# Reading an antibody interface with a DUF6953 family protein

Target, a DUF6953 family protein from Pseudomonadota (possibly a single domain of it): MKATASDAAAWMKNFIESNAILYQEVAVGEIIRQFGDHLSTVNSNGNLAISAAVLKVFNTITGNDVVWVRSERMWRKRQPYDSPGRQQP

Starting antibody Fv, heavy and light variable domains: VH: QVQLQQSGSELVRPGASVKLSCKASGYTFTSQGIHWVKQRPGQGLEWIGTIYPKRGRKYYDEKFKNKATLTVDTSSSTAFMQLSSLTSEDSAVYFCTRELYLPGGLIGLDYWGQGTLVTVSA VL: QAVVTQESALTTSPGETVTLTCRSSTGAVGDGLPANWVQEKPDHFFTGLIGDTNKRFPGVPARFSGSLIGHKAALTITGAQTEDESVYFCALDEFDVYVFGGGTKLTVL

Co-folded model of the target and the binder:
Amino acid sequence: MKATASDAAAWMKNFIESNAILYQEVAVGEIIRQFGDHLSTVNSNGNLAISAAVLKVFNTITGNDVVWVRSERMWRKRQPYDSPGRQQP
Amino acid sequence: QVQLQQSGSELVRPGASVKLSCKASGYTFTSQGIHWVKQRPGQGLEWIGTIYPKRGRKYYDEKFKNKATLTVDTSSSTAFMQLSSLTSEDSAVYFCTRELYLPGGLIGLDYWGQGTLVTVSA
Amino acid sequence: QAVVTQESALTTSPGETVTLTCRSSTGAVGDGLPANWVQEKPDHFFTGLIGDTNKRFPGVPARFSGSLIGHKAALTITGAQTEDESVYFCALDEFDVYVFGGGTKLTVL
């Protein structure tokens, strides 16, 4: 049975809870290695990326508790100094 | 007043390199990202890459990963793009643009430089 | 590869309301692909209008508004003025990667 988008998304959430920070490039590499390349895609700029299906589940199960830091291309837990919304500078 | 002042036009031969500059003023240079965009005549806009001056993080479209090199000099509030191994396909106008981030989720490309024309001619 | 599609040209008159649209081949706009709108005037004078689909940048006239209409981003100019004659580019934001549409040439007669 092939791994599902939910399997990869749960891994991402647990990784952040254990390690505080998850870089996008680390996430995509580990998702391919652990769950398979069907959960990856090539994004609009031609770089390897996490599939939309995985990210949709990930965004749902983490809600407002996890933020995307644009300048570092990483996810981390929300902090008191963060602005409203999932995207941070 | 926010301004992005780009360097002057370049006429160069195939195989050469050029380094374009984008001097920022009117805001805290390290607080916002700088994106670079290519426009060829009669064609739309192509995103090249981004550099975030605060920590020097840079990201490229795969098409430009071996063509463009983005750098910053925070002491002069200047972003640079070096284009290498120039061919006629690199002839274009190149823009720098600021990615504004404001609390409350406003993110986007608000101020643009005036563009630098690069002409690659044998 | 994603394709961002815009009307190639639209014509309006001063005082009229006109809506420009922007569609992605790979997904619904606003569902992970926030839209930017950028105005190009001659010669290569670019100004950002809208970020995050519906938020005006500081200083942008209130007649410009951004929205979602179904699967598309929309730029609406309410009460078009002659100086609004320009090319308008949509740019879709995929985690700080911008994919530009081909631009819409707006004529105001």

The starting antibody centers on the target's Arg70, Ser71, Glu72 and Arg73, a highly charged stretch. It also reaches a polar patch at Asn43 to Asn45, a hydrophobic patch at Leu55 and Trp68, and the tail from Gln87 to Pro89.

All structures and effects on binding here come from a computer model, not from measurement. Numbering is sequential along each chain. Antibody residues are marked heavy or light, and unmarked residues belong to the target. The starting design serves as the first running best.

## 1. Heavy I107N + light V99W

Heavy Ile107 rests against Arg70 and Gln87, while light Val99 grazes Ser44. What happens when the first turns polar and the second bulky?

Prediction: The mutant scores far below the running best. The model cannot place it reliably, so there are no new contacts to read. Lost hydrophobic packing or crowding by tryptophan could be responsible.

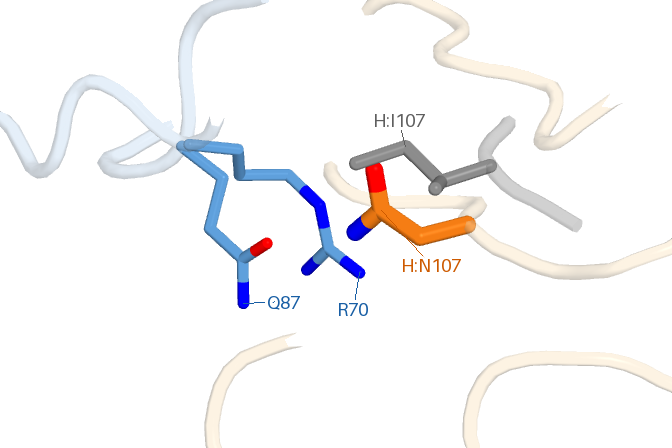
Heavy I107N beside Arg70 and Gln87, with the old side chain gray, the new one orange and target residues blue. In every panel, a dashed line is a polar contact in that particular model; the discussion ignores those that don't recur across predictions.

## 2. Heavy Y52F + heavy R55K + light D96N

Heavy Tyr52 touches Ser71, heavy Arg55 lies against Glu72 in a salt bridge, and light Asp96 touches Arg70 while pairing with Arg73. How do three conservative changes fare?

Prediction: Together they are predicted to weaken binding. Heavy Phe52 still touches Ser71, but heavy Lys55 keeps only the salt bridge, and neutral light Asn96 keeps only the Arg70 contact. Several small losses may add up.

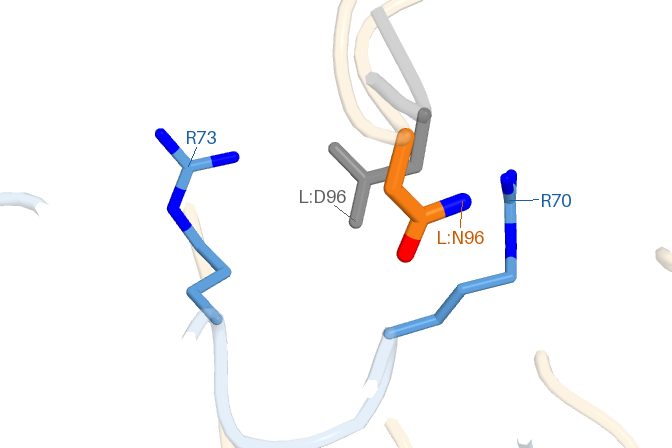
Light D96N with Arg70 and Arg73.

## 3. Light G32Y + light V97D

Light Gly32 has no lasting target contact, and light Val97 leans on Asn45. What do a ring and an acid bring?

Prediction: This mutant scores above the running best and replaces it. Light Tyr32 reaches Asn59, while light Asp97 hydrogen-bonds to Asn43 and forms a salt bridge with Arg73. A carboxylate plausibly suits these polar neighbors better than valine, though either change could supply the gain.

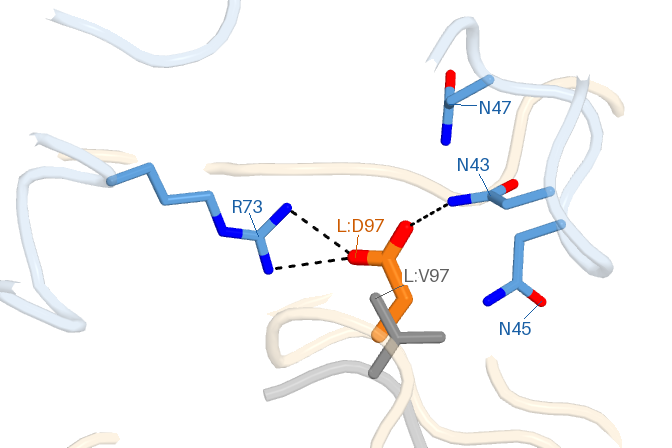
Light V97D among Asn43, Asn45, Asn47 and Arg73.

## 4. Heavy Y101F + heavy L102E

Heavy Tyr101 lies along Gln87, Gln88 and Pro89 and hydrogen-bonds to the Gln87 backbone. Heavy Leu102 has no regular partner. What follows from removing the hydroxyl and adding a charge next door?

Prediction: The pair is predicted to strengthen binding, and both changes carry forward. Heavy Phe101 gives up the hydrogen bond but keeps the tail contacts and adds Arg70, suggesting that the ring matters more than the hydroxyl. Heavy Glu102 finds no partner, so any contribution is probably indirect.

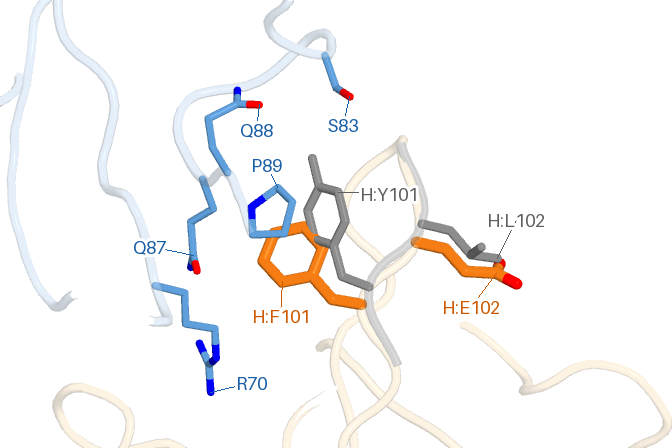
Heavy Y101F + heavy L102E with Arg70, Ser83, Gln87, Gln88 and Pro89.

## 5. Heavy Y52T + heavy E99F + light D97E

Heavy Tyr52 meets Ser71, and heavy Glu99 pairs with Arg70. Light Asp97 now engages Asn43, Asn45, Asn47 and Arg73. How does the interface respond to changes at all three?

Prediction: The score falls far below the running best. Light Glu97 keeps the same partners, but heavy Thr52 only skims Ser71, and heavy Phe99 touches Arg70 without balancing its charge. The heavy changes are the likelier cause.

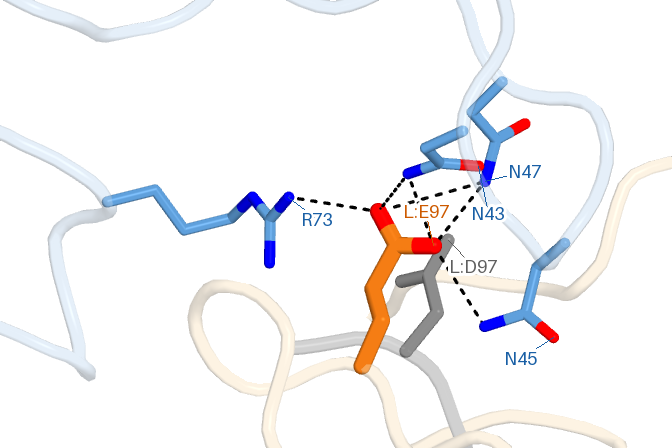
Light D97E among Asn43, Asn45, Asn47 and Arg73.

## 6. Heavy Y52T + heavy P103T

Heavy Tyr52 sits against Ser71, and heavy Pro103 brushes Ser83. What does threonine do in both places?

Prediction: Binding is predicted to weaken greatly. Both threonines keep those contacts, while light Phe95 shifts from Asn43 and Ala49 toward Trp68. The contacts hardly explain so large a drop; losing the ring, or proline's restraint on CDR-H3, may matter.

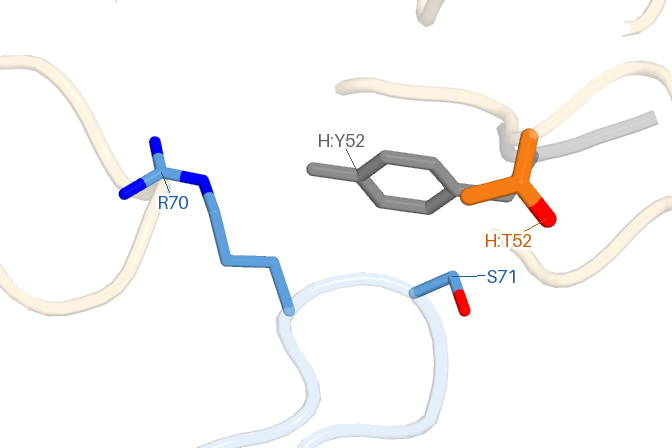
Heavy Y52T near Arg70 and Ser71.

## 7. Heavy F101V + light D96N + light D97P

Heavy Phe101 spans Arg70 and the tail. Light Asp96 engages Trp68, Arg70 and the nearby Arg73, and light Asp97 links the asparagine patch to Arg73. What is the effect of a smaller side chain and two fewer acids?

Prediction: The mutant scores far below the running best. Heavy Val101 misses Gln87 and Gln88, and light Pro97 only grazes Asn45 and Arg73. Light Asn96 hydrogen-bonds to Arg73 and the Arg70 backbone, apparently too little to offset the lost packing and salt bridges.

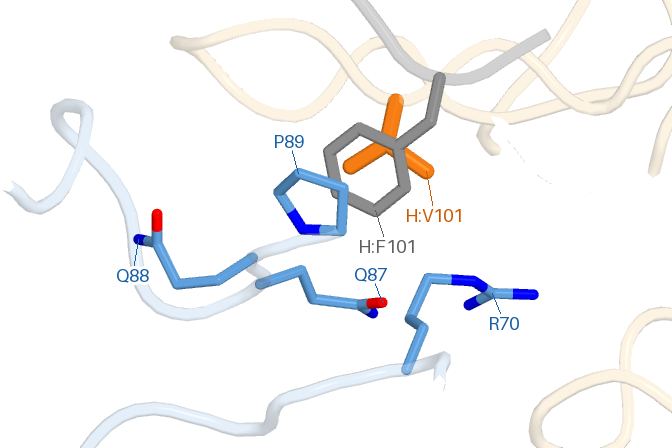
Heavy F101V with Arg70, Gln87, Gln88 and Pro89.

## 8. Heavy Y52R + heavy R57L

Heavy Tyr52 contacts Ser71, and heavy Arg57 pairs with Glu72. What if the positive charge moves within CDR-H2?

Prediction: A large weakening of binding is predicted. Heavy Arg52 lands near the like-charged Arg73, and heavy Leu57 loses touch with the target. Trading a salt bridge for repulsion is a likely explanation.

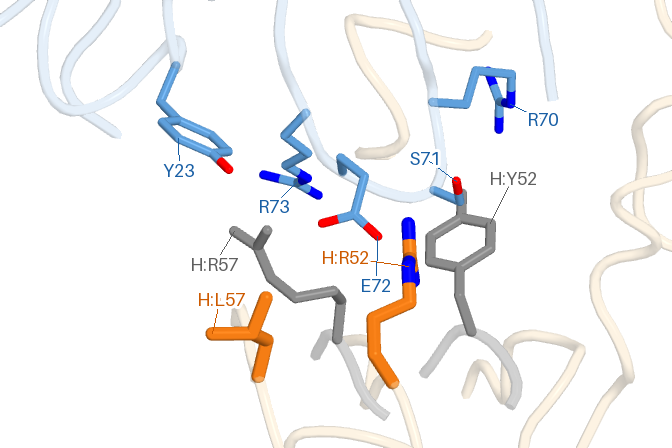
Heavy Y52R + heavy R57L with Tyr23, Arg70, Ser71, Glu72 and Arg73.

## 9. Heavy R55Q + heavy R57Y + light E94S

Heavy Arg55 and Arg57 both pair with Glu72. Light Glu94 touches Asn43 and hydrogen-bonds to Ser44. How does the antibody fare with all three neutral?

Prediction: It scores far below the running best and docks differently. Heavy Gln55 now bonds to Ser51 and the His38 backbone, heavy Tyr57 meets Ala5 and Ala53, and light Ser94 sits idle. The original charges probably help set the orientation.

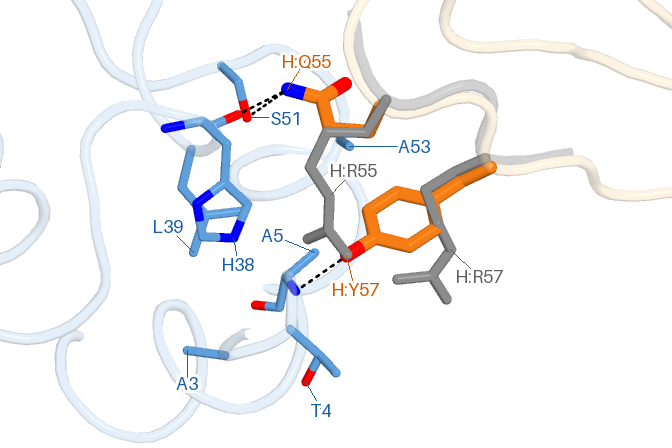
Heavy R55Q + heavy R57Y near Ala5, His38, Ser51 and Ala53, with the old binder laid onto the new pose.

## 10. Heavy L100T + light L33S + light D96G

Neither heavy Leu100 nor light Leu33 has a steady partner. Light Asp96 contacts Trp68, pairs with Arg70 and bonds to Arg73 through its backbone. What comes of trimming all three?

Prediction: The mutant scores above the running best and takes its place. Heavy Thr100 and light Ser33 stay out of contact. Light Gly96 keeps the backbone bond, and new hydrogen bonds join the light Phe95 backbone to Trp68 and heavy Tyr59 to the Glu72 backbone. Glycine may let CDR-L3 settle better, although the leucine changes could also contribute.

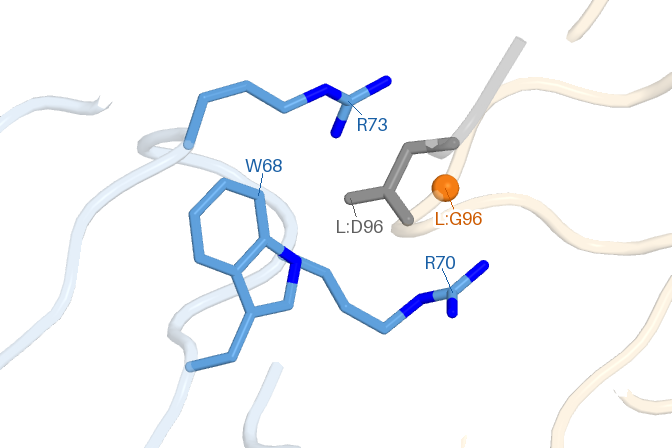
Light D96G with Trp68, Arg70 and Arg73.

## 11. Light Y32Q + light D93W + light F95L

Light Tyr32 currently just brushes Asn59, light Asp93 pairs with Arg70, and light Phe95 covers Leu55 and Trp68. What happens when these side chains are exchanged?

Prediction: Binding is predicted to weaken sharply. Light Gln32 touches Leu55, light Trp93 meets Trp68 and Gln87, and light Leu95 meets Trp68 and Trp75. This packing seems a poor substitute for the Arg70 salt bridge and the backbone bond from light 95 to Trp68.

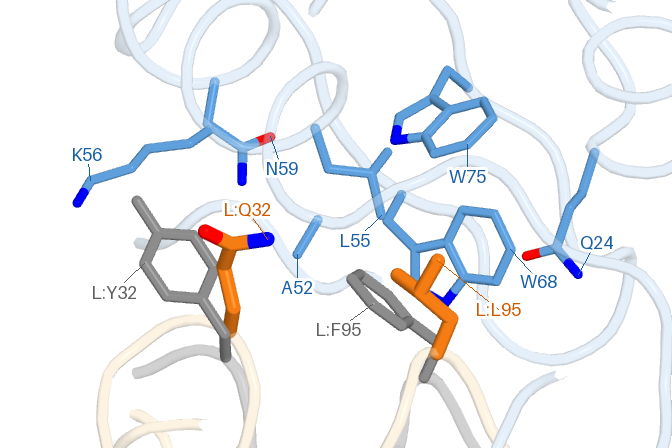
Light Y32Q + light F95L with Leu55, Lys56, Asn59, Trp68 and Trp75.

## 12. Heavy E99D + light V99R

Heavy Glu99 forms a salt bridge with Arg70, and light Val99 rests on Ser44. What do a shorter acid and a long base offer?

Prediction: The pair scores below the running best. Heavy Asp99 keeps the bridge, and light Arg99 adds a hydrogen bond to the Ser44 backbone. The contacts do not account for the decline.

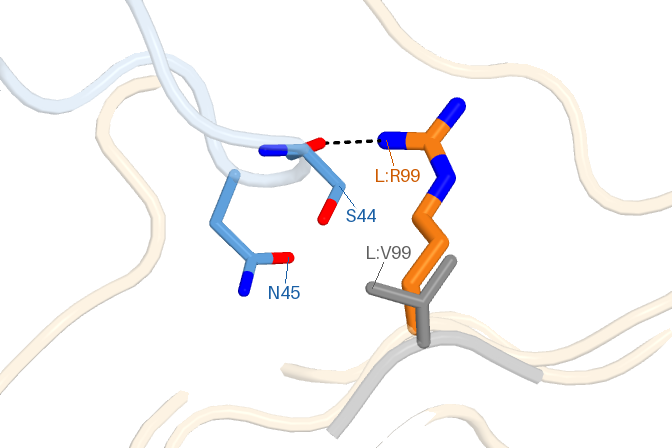
Light V99R beside Ser44 and Asn45.

## 13. Light F95Y + light G96E

Light Phe95 lies on Leu55 and Trp68, with a backbone bond to the latter. Light Gly96 bonds to Arg73. How do an added hydroxyl and an added acid fit?

Prediction: The mutant is predicted to weaken binding greatly. Light Tyr95 keeps Leu55 but loses Trp68. Light Glu96 retains the backbone bond and leans on Arg73 without forming a salt bridge. The extra bulk may disturb a closely fitted loop.

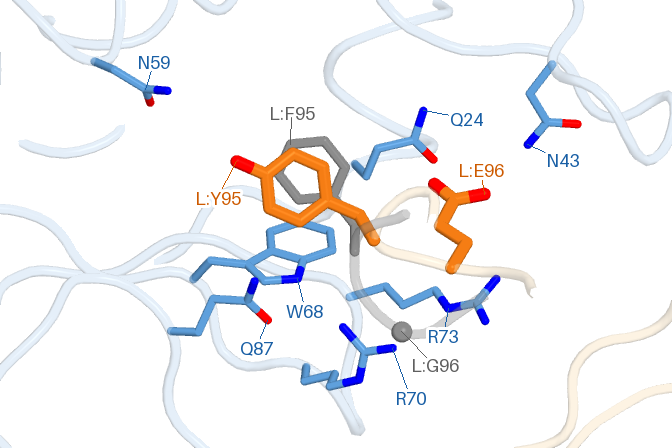
Light F95Y + light G96E with Asn43, Asn59, Trp68, Arg70 and Arg73.

## 14. Heavy Y52F + heavy Y59R + light G96R

Heavy Tyr52 touches Ser71. Heavy Tyr59 lies against Ser71 and Arg73 and bonds to the Ser71 and Glu72 backbone, while light Gly96 bonds to Arg73. What results from a phenylalanine and two arginines here?

Prediction: This combination scores far below the running best, with no dependable docking. Both new arginines replace neighbors of Arg73, so charge repulsion is a reasonable guess.

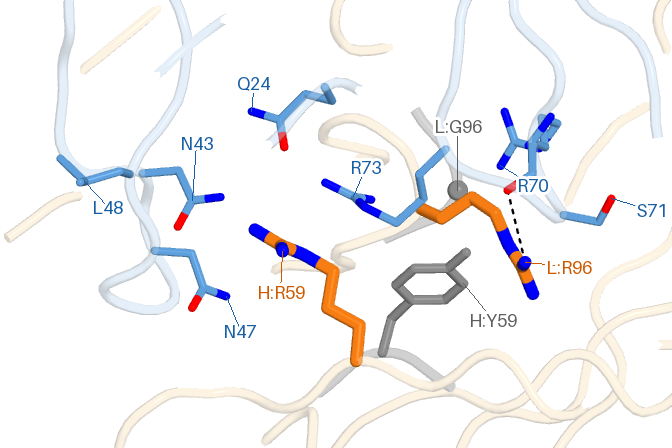
Heavy Y59R + light G96R with Asn43, Asn47, Arg70, Ser71 and Arg73.

## 15. Heavy Q32G + light P34Y

Neither heavy Gln32 in CDR-H1 nor light Pro34 in CDR-L1 holds a contact with the target. Does changing them matter?

Prediction: The changes are predicted to strengthen binding, and both are kept. Heavy Gly32 stays out of contact, and light Tyr34 only grazes Gln87. That explains little, so altered loop shape may be involved.

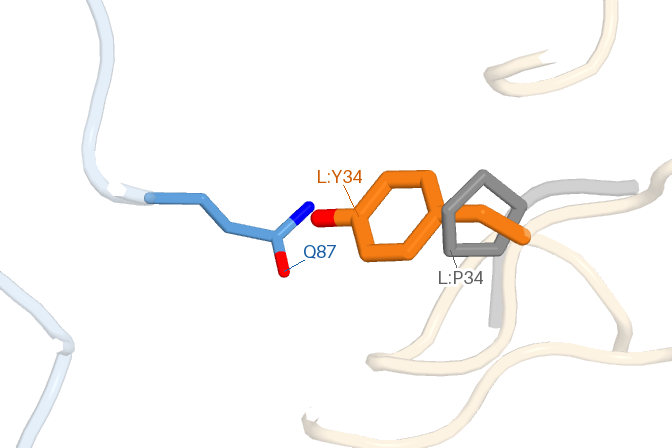
Light P34Y near Gln87.

## The overall best

Mutant 15 scores far above the starting design, with a confidently modelled interface. It carries heavy Q32G + L100T + Y101F + L102E and light G32Y + L33S + P34Y + D96G + V97D.

Its sequence: VH: QVQLQQSGSELVRPGASVKLSCKASGYTFTSGGIHWVKQRPGQGLEWIGTIYPKRGRKYYDEKFKNKATLTVDTSSSTAFMQLSSLTSEDSAVYFCTRETFEPGGLIGLDYWGQGTLVTVSA VL: QAVVTQESALTTSPGETVTLTCRSSTGAVGDYSYANWVQEKPDHFFTGLIGDTNKRFPGVPARFSGSLIGHKAALTITGAQTEDESVYFCALDEFGDYVFGGGTKLTVL

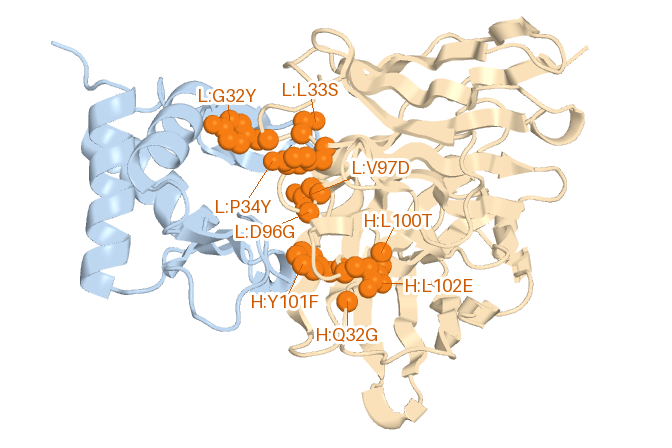
The final complex, with the target pale blue, the binder pale orange and side chains that differ from the start as orange spheres.

## What this target wants

Every mutant combines changes, so preferences at single positions are inferences. The predictions favor matched charges: acids at heavy 99 and light 93 for Arg70, aspartate at light 97 for Arg73, and arginines at heavy 55 and 57 for Glu72.

Around this core they favor rings. Heavy Tyr52 and Tyr59 flank Ser71, heavy Phe101 covers Arg70 and the tail alongside heavy Ile107, and light Phe95 covers Leu55 and Trp68. In the final model, light Tyr32 reaches Leu55, Lys56 and Asn59. Glycine is favored at light 96, where the backbone does the bonding. The polar patch from Asn43 to Asn47 takes hydrogen bonds from light Glu94 and the heavy framework.

The predictions argue against positive charge near Arg73, removing the partners of Glu72 or Arg70 at the positions above, shrinking the key rings, and adding bulk at light 95, 96 or 99.